The target was a type II toxin-antitoxin system PemK/MazF family toxin from Campylobacter upsaliensis.

Target sequence: MILTRQGEIWLVNFYPSVGSEIQKLRPAVIVDDDSLATKMQNIRFIIPITSWRDKFDKHKAFIKIDSNQANGLSNTSAFSIKQAKYASLTRFHKKIGFVEQDLIIKLHERFIYFLNPYLKIVDSRFN

Starting antibody Fv (heavy chain H: and light chain L:, each numbered sequentially; unprefixed residues belong to the target): VH: QVQLQQSDAELVKPGASVKISCKASGYTFTDDEMHWAKQKPEQGLEWIGYIDPEDGEAKYNEKFKGKATLTADKSSSTAYMQLNSLTSEDSAVYFCKRDNTLHWGQGTTLTVSS VL: DIQMTQSPASLSVSVGETVTITCRASENVRYTLAWYQQKQGKSPQLLVYAIDILADGVPSRFSGSGSGTQYSLKINSLQSEDFGSYYCQHNPGNLITFGGGTRLEIK

Predicted structure:
Amino acid sequence: MILTRQGEIWLVNFYPSVGSEIQKLRPAVIVDDDSLATKMQNIRFIIPITSWRDKFDKHKAFIKIDSNQANGLSNTSAFSIKQAKYASLTRFHKKIGFVEQDLIIKLHERFIYFLNPYLKIVDSRFN
Amino acid sequence: QVQLQQSDAELVKPGASVKISCKASGYTFTDDEMHWAKQKPEQGLEWIGYIDPEDGEAKYNEKFKGKATLTADKSSSTAYMQLNSLTSEDSAVYFCKRDNTLHWGQGTTLTVSS
Amino acid sequence: DIQMTQSPASLSVSVGETVTITCRASENVRYTLAWYQQKQGKSPQLLVYAIDILADGVPSRFSGSGSGTQYSLKINSLQSEDFGSYYCQHNPGNLITFGGGTRLEIK
């Protein structure tokens, strides 16, 4: 059982692979709460990360992220908010980096926007 | 099982155009970009570009802009590469490849001969 | 654009020997480095991806390593089926770059 924490970026297999088929590994960020995750037995809630395209600009389903040493990304990328999902820990292959809490809150707010745009996240650190 | 089946070898004259096909099966064609690569005899691989089958957006290695045109047909799950204004430098084996996977086409040999 | 410089260009070795092939990138390529094997007349086959993860079915005598701009493919106890050409590849998801290749031949 691998140890995972909110904010970590992992290479995750998004398709099953059997025999000679390659695993489809893509980076994804873990966004669910760590303490609640221990109750959910071997799954985490993730947001996939894809290469940046100019057509994503100003599109609410995408949040841009530049690559750096901390996040481990290879190029300018985007979080694909609408593709957020639970994934089994058995699909997690390699931790490549981490993002800060302020970005996690931004991702939560954008995901909530698609569920119910009238809801607001209150960050207890500031209120 | 995933397969990428390319069209047969082509023998063409300089100045002509050719269209090489890559038919995908065993997966949802629109889920992944299709890449193309060139390999001249006894030489290395060169990336040509990719096509996104979902929206038809293509991106090219600068070296191949104007030479290659990438298209895709969702209804037949087939990607195409058209090569224009052929010269002997275009004689090569051409491969299609599904992005981020093991899956390569078997290659299509193009011979440009006067 | 990132340039991938692969060495050696060719190598003549015997079965049972250990071989190391290197790939130098013009920039840090982080995790997006892969190695392919190509037999004559065949399409390339993936050996290693994300620097050091073996593709399914690849023998454990193959290993990848490296970081930053310097990467290596190592073949321990070379087998007769290992002769062919080897390529490193950088694929961040947009522009793909291949190394120039290494031809591995029987001594």
């Amino acid at each position: 059982m691998i140890l995972t924490r909110q904010g970590e970026i992992w290479l995750v297999n998004f398709y099953p692979s059997v025999g000679s088929e390659i695993q489809k590994l893509r980076p994804a960020v873990i966004v669910d709460d760590d303490s609640l995750a221990t109750k959910m037995q071997n799954i985490r809630f993730i947001i996939p990360i894809t290469s940046w395209r100019d057509k994503f600009d100003k599109h609410k389903a995408f949040i841009k992220i530049d690559s750096n040493q901390a996040n481990g990304l290879s190029n300018t990328s985007a979080f694909s908010i609408k593709q957020a999902k639970y994934a089994s820990l058995t699909r997690f292959h390699k931790k490549i980096g981490f993002v800060e809490q302020d970005l996690i809150i931004k991702l939560h707010e954008r995901f909530i926007y698609f569920l119910n745009p009238y809801l607001k996240i209150v960050d207890s650190r500031f209120n | 099982q995933v397969q990428l089946q390319q069209s047969d070898a082509e023998l063409v004259k300089p100045g002509a155009s050719v269209k090489i096909s890559c038919k995908a099966s065993g997966y949802t064609f629109t889920d992944d970009e299709m890449h193309w690569a060139k390999q001249k005899p006894e030489q290395g691989l060169e990336w040509i570009g990719y096509i996104d089958p979902e929206d038809g957006e293509a991106k090219y290695n600068e070296k191949f802009k104007g030479k290659a045109t990438l298209t895709a047909d969702k209804s037949s799950s087939t990607a195409y590469m058209q090569l224009n204004s052929l010269t002997s430098e275009d004689s090569a084996v051409y491969f299609c490849k599904r992005d981020n996977t093991l899956h390569w086409g078997q290659g299509t040999t193009l011979t440009v001969s006067s | 654009d990132i340039q991938m410089t692969q060495s050696p260009a060719s190598l003549s070795v015997s079965v049972g020997e250990t071989v190391t092939i290197t790939c130098r990138a013009s920039e840090n390529v982080r995790y997006t480095l892969a190695w392919y094997q190509q037999k004559q007349g065949k399409s390339p086959q993936l050996l290693v991806y994300a620097i050091d993860i073996l593709a399914d079915g690849v023998p454990s005598r193959f290993s990848g390593s490296g970081s930053g701009t310097q990467y290596s493919l190592k073949i321990n106890s070379l087998q007769s089926e290992d002769f062919g050409s080897y390529y490193c590849q950088h694929n961040p998801g947009n522009l793909i770059t291949f190394g120039g290749g290494t031809r591995l031949e029987i001594k």

All structures and binding effects described here were predicted by computation, not measured.

## Round 1

H:D52Y and H:D55F replaced aspartates that formed salt bridges with Arg53 and Lys55, respectively. When both were introduced, predicted binding loosened, and the starting design remained the parent sequence. The variant could not be placed reliably, but losing two acids beside basic residues was a plausible cause.

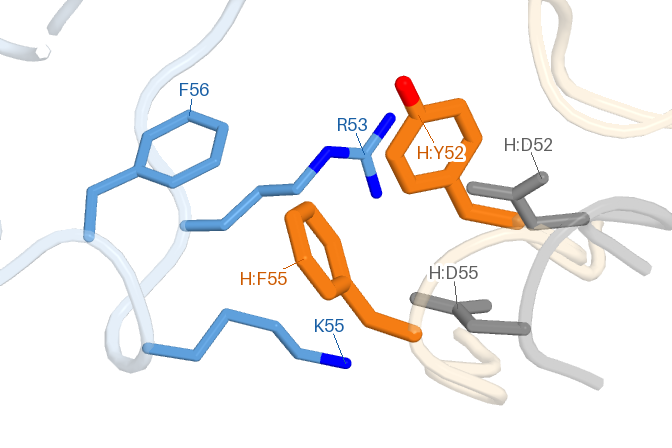
H:D52Y and H:D55F near Arg53, Lys55 and Phe56, with old side chains gray, new ones orange and target residues blue. Here and below, any dashes link polar atoms that lie close in one sampled model; the description keeps to bonds found in a majority of the models.

## Round 2

H:L102T, L:D52S and L:D56E changed a leucine lying against Glu21 and Ile22, an aspartate paired with Lys94, and another grazing Gly19 and Gln23. Against the parent sequence, the trio lost on predicted binding and was dropped. No dependable structure emerged to explain why.

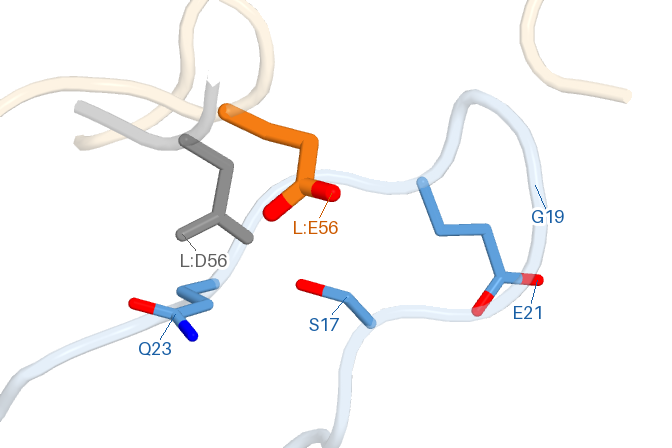
L:D56E with Ser17, Gly19, Glu21 and Gln23.

## Round 3

H:E57D shortened a glutamate bridging Arg53 and Lys55, H:N100D charged an asparagine brushing Gln23, Lys24 and Arg26, and L:A50V enlarged an alanine whose backbone hydrogen-bonded to Lys94. The variant was predicted to bind more strongly and became the parent sequence.

H:Asp57 kept no stable contact, but H:Asp100 settled against Lys24, H:Asp99 formed a salt bridge with that lysine, and L:Val50 reached Leu11. Better charge pairing and nonpolar packing may both have contributed.

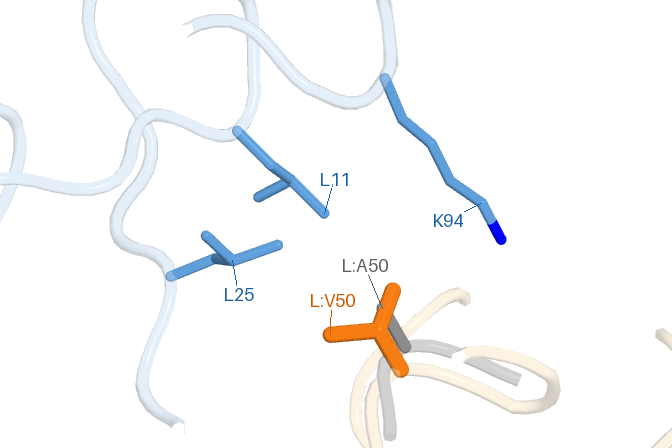
L:A50V with Leu11, Leu25 and Lys94.

## Round 4

L:Y31W enlarged a ring resting on Leu11 and Ile96, while L:A55V replaced an alanine skimming Gln23. Following these mutations, the target was expected to be bound better, and both were kept.

The binder shifted: L:Trp31 additionally covered Pro27, L:Val55 met Ile22, and H:Asp100 replaced H:Asp32 as the partner of Arg26. Fuller burial of hydrophobic surface probably helped, although neither mutation was tried alone.

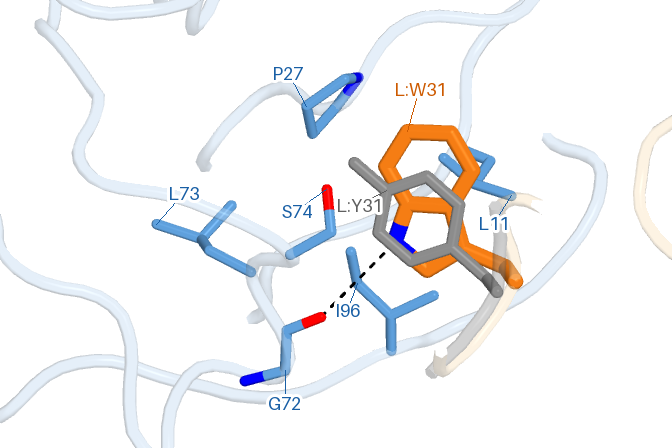
L:Y31W with Leu11, Pro27, Leu73 and Ile96.

## Round 5

H:D55G removed an acid paired with Lys55, and L:D56S removed one in marginal contact with Glu21. Under these mutations, computed affinity went down, so neither was retained. In a shifted complex, H:Gly55 had no lasting contact and L:Ser56 stayed peripheral. As in round 1, the missing Lys55 partner was a likely cost.

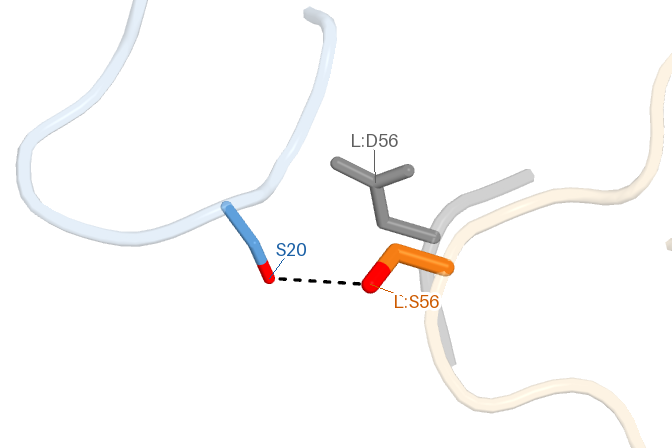
L:D56S near Ser20, with the old binder overlaid on the new pose.

## Round 6

H:E33D shortened a glutamate that by now only grazed Arg53, and H:A58T altered a residue with no regular target contact. With both introduced, modelled binding tightened, and the pair was carried forward.

H:Asp33 formed a salt bridge with Arg53 and H:Tyr50 hydrogen-bonded to it, while H:Asp52 and H:Asp57 released it. H:Thr58 remained out of contact. The reorganized arginine site was the likelier explanation, though an indirect effect of the threonine remained possible.

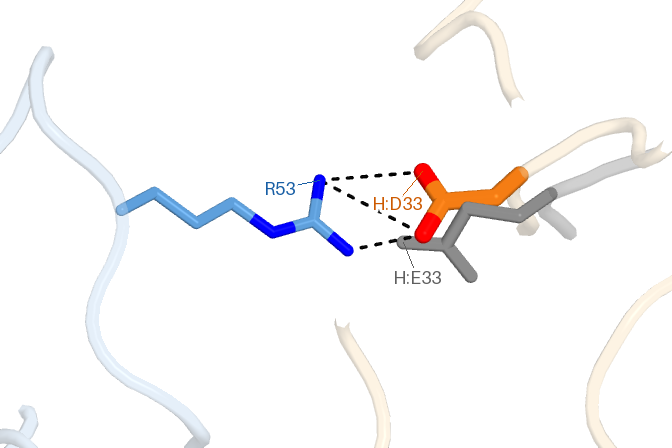
H:E33D beside Arg53.

## Round 7

H:D33R reversed the charge facing Arg53, and H:H103V replaced a histidine that touched Ser20 and hydrogen-bonded to the Gly19 backbone. Against the parent sequence, the pair lost heavily on predicted binding and was discarded. H:Arg33 sat close to Arg53, and H:Val103 disengaged, suggesting charge repulsion compounded by lost contacts.

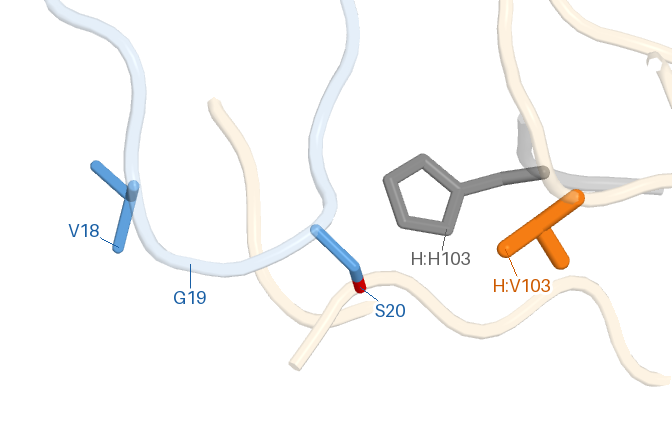
H:H103V with Val18, Gly19 and Ser20.

## Round 8

L:Y49V removed a framework tyrosine that lay against Ile22 and Gln23 and hydrogen-bonded to the latter's backbone. L:V50I extended a valine then touching Leu25. The variant was predicted to bind less strongly and was set aside. L:Ile50 reached both Leu11 and Leu25, but L:Val49 merely brushed Leu25, so the extra packing apparently could not replace the tyrosine.

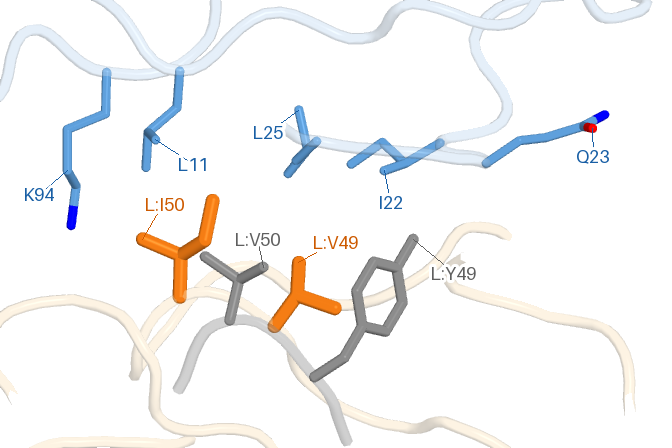
L:Y49V and L:V50I with Leu11, Ile22, Gln23 and Leu25.

## Round 9

H:D57E lengthened an aspartate resting on Lys55, and H:D100Y replaced the acid paired with Arg26. Following these mutations, the target was expected to be bound worse, and the parent sequence stood. H:Glu57 scarcely reached Lys55, while H:Tyr100 leaned on Lys24. Trading a salt bridge for neutral packing probably suited this basic patch poorly.

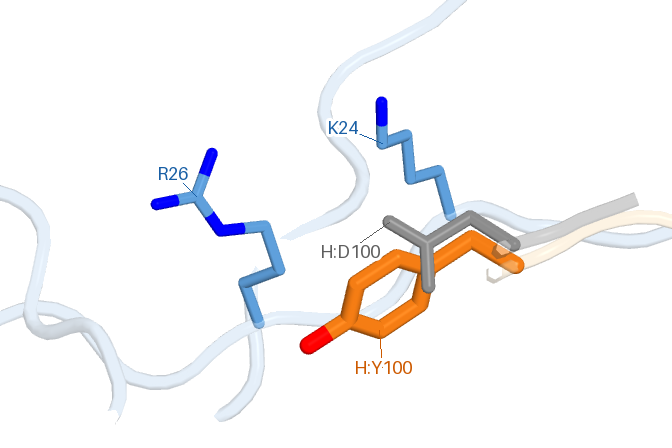
H:D100Y with Lys24 and Arg26.

## Round 10

L:V29I changed a valine grazing Ser74. L:P92V replaced a proline that contacted Asn75 and hydrogen-bonded through its backbone to Ser51. Under these mutations, predicted affinity fell, and both were dropped. L:Ile29 held no contact, and L:Val92 only skimmed Ser74. Proline's restricted backbone may have kept light-chain CDR3 in a suitable shape.

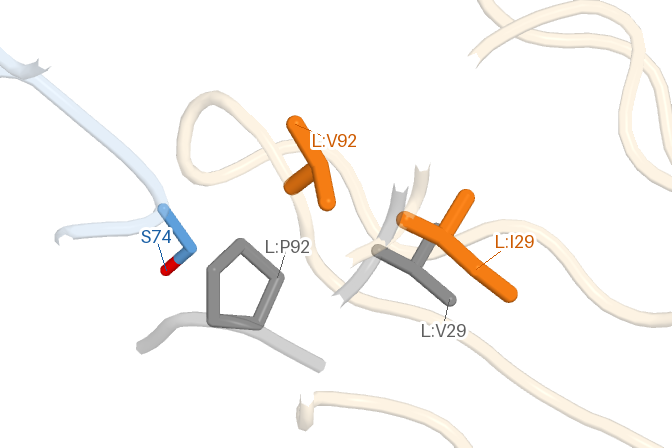
L:V29I and L:P92V near Ser74, with the old binder overlaid on the new pose.

## Round 11

H:Y50R, L:T32E and L:P92I replaced the tyrosine holding Arg53, a threonine lightly touching Ser74, and the proline engaging Ser51 and Asn75. When all three were introduced, modelled binding became far looser, and none was kept.

The binder shifted, with L:Glu32 hydrogen-bonding to Ser74 and L:Ile92 lying against it. These gains were probably outweighed by repulsion between H:Arg50 and Arg53, together with the loss of proline.

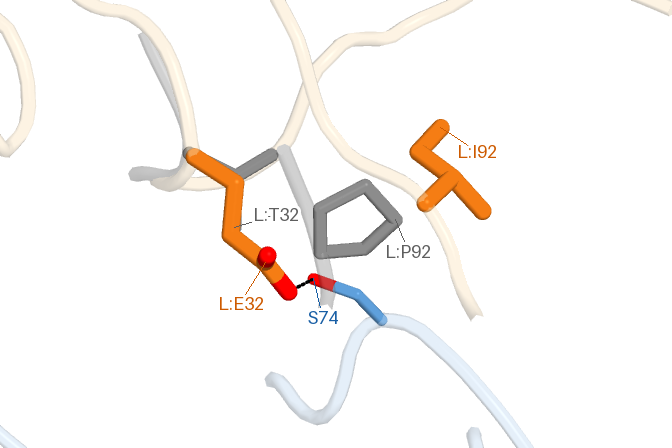
L:T32E and L:P92I near Ser74, with the old binder overlaid on the new pose.

## Round 12

H:L102G alone removed a side chain packed against Glu21 and Ile22. Against the parent sequence, it won on predicted binding and was adopted. H:Gly102 made no persistent contact, and none appeared elsewhere, so contacts did not explain the gain. Glycine may have relieved crowding or backbone strain in heavy-chain CDR3.

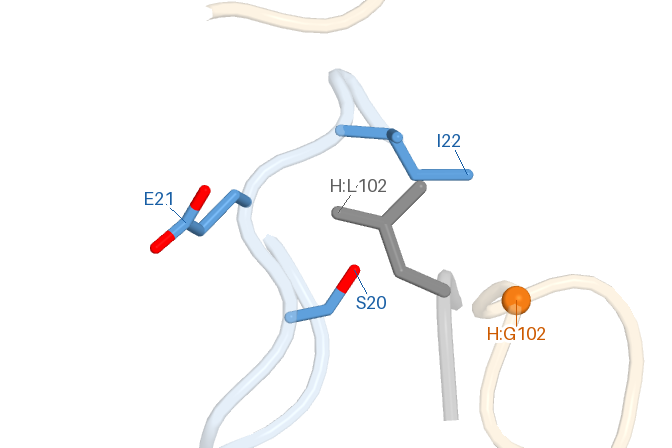
H:L102G with Ser20, Glu21 and Ile22.

## Round 13

H:Y27L, H:Y50L and H:T101H changed residues contacting Val18, Arg53 and Ser20, respectively. The variant was predicted to bind less strongly and was rejected. H:Leu27 lost contact, H:Leu50 hardly reached Arg53, and H:His101 only brushed Tyr15 and Ile22. The salt bridge from H:Asp100 to Arg26 also disappeared. Any of these losses could have mattered.

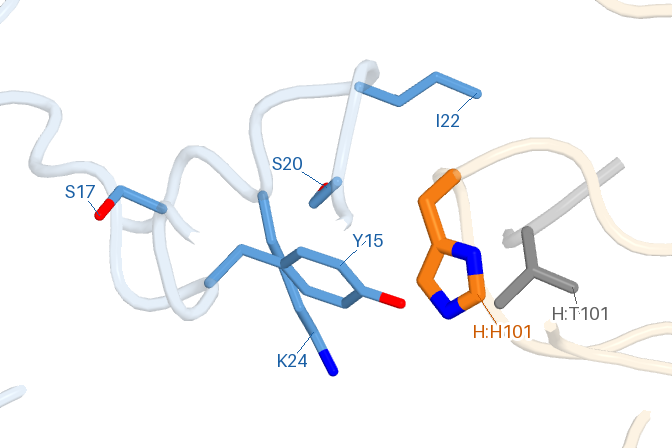
H:T101H with Tyr15, Ser20 and Ile22.

## Round 14

L:R30K replaced an arginine hydrogen-bonded to the Asn68 and Leu73 backbones. L:W31H shrank the ring covering Leu11, Pro27, Leu73 and Ile96, and L:P92G removed the proline beside Ser51 and Asn75. Following these mutations, the target was expected to be bound far worse, and the parent sequence was retained.

L:Lys30 lost the Asn68 bond, L:His31 kept only Leu11, and L:Gly92 just grazed Asn75. Reduced hydrophobic coverage and a more flexible loop plausibly acted together.

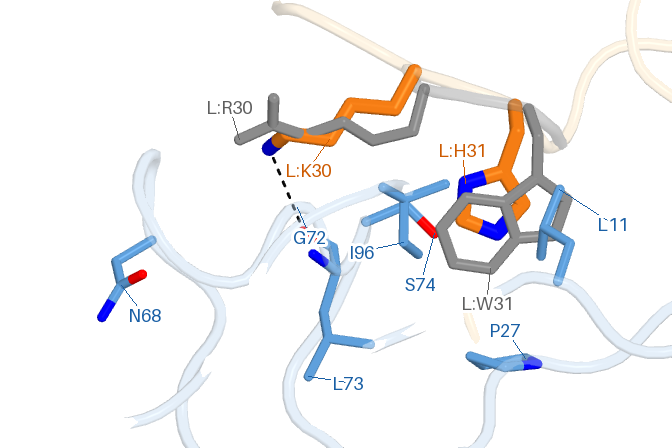
L:R30K and L:W31H with Leu11, Pro27, Asn68, Leu73 and Ile96.

## The final design

The best design came from round 12 and was predicted to bind far better than the start. It carried H:E33D, H:E57D, H:A58T, H:N100D, H:L102G, L:Y31W, L:A50V and L:A55V.

Final sequence: VH: QVQLQQSDAELVKPGASVKISCKASGYTFTDDDMHWAKQKPEQGLEWIGYIDPEDGDTKYNEKFKGKATLTADKSSSTAYMQLNSLTSEDSAVYFCKRDDTGHWGQGTTLTVSS VL: DIQMTQSPASLSVSVGETVTITCRASENVRWTLAWYQQKQGKSPQLLVYVIDILVDGVPSRFSGSGSGTQYSLKINSLQSEDFGSYYCQHNPGNLITFGGGTRLEIK

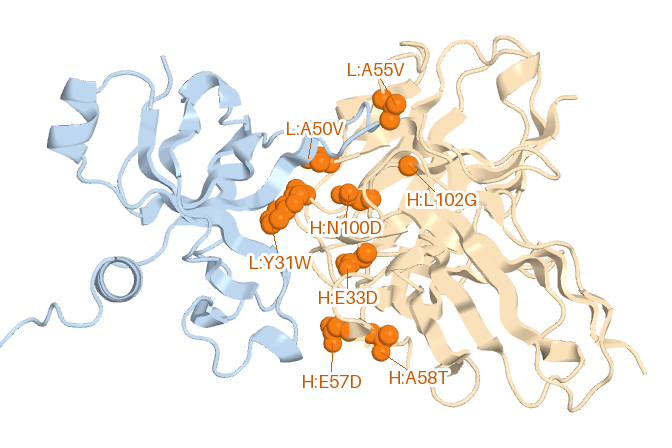
The final complex, with the target pale blue, the binder pale orange and side chains differing from the start as orange spheres.

## What the predictions favored

Since most mutations came in groups, individual preferences remained inferences. Opposite the target's basic residues, the predictions favored aspartates: H:Asp33 for Arg53, H:Asp52 and H:Asp55 for Lys55, and H:Asp100 for Arg26. On its hydrophobic surface, they favored the broad ring of L:Trp31 over Leu11, Pro27, Leu73 and Ile96, with L:Val50 on Leu25 and L:Val55 on Ile22.

H:Tyr50, L:Tyr49 and L:Arg30 combined packing with hydrogen bonds, while the CDR3 loops fared best with rigid L:Pro92 and minimal H:Gly102. The changes to avoid were placing positive charge beside Arg53, neutralizing the paired aspartates, shrinking the contacting aromatic residues and replacing L:Pro92.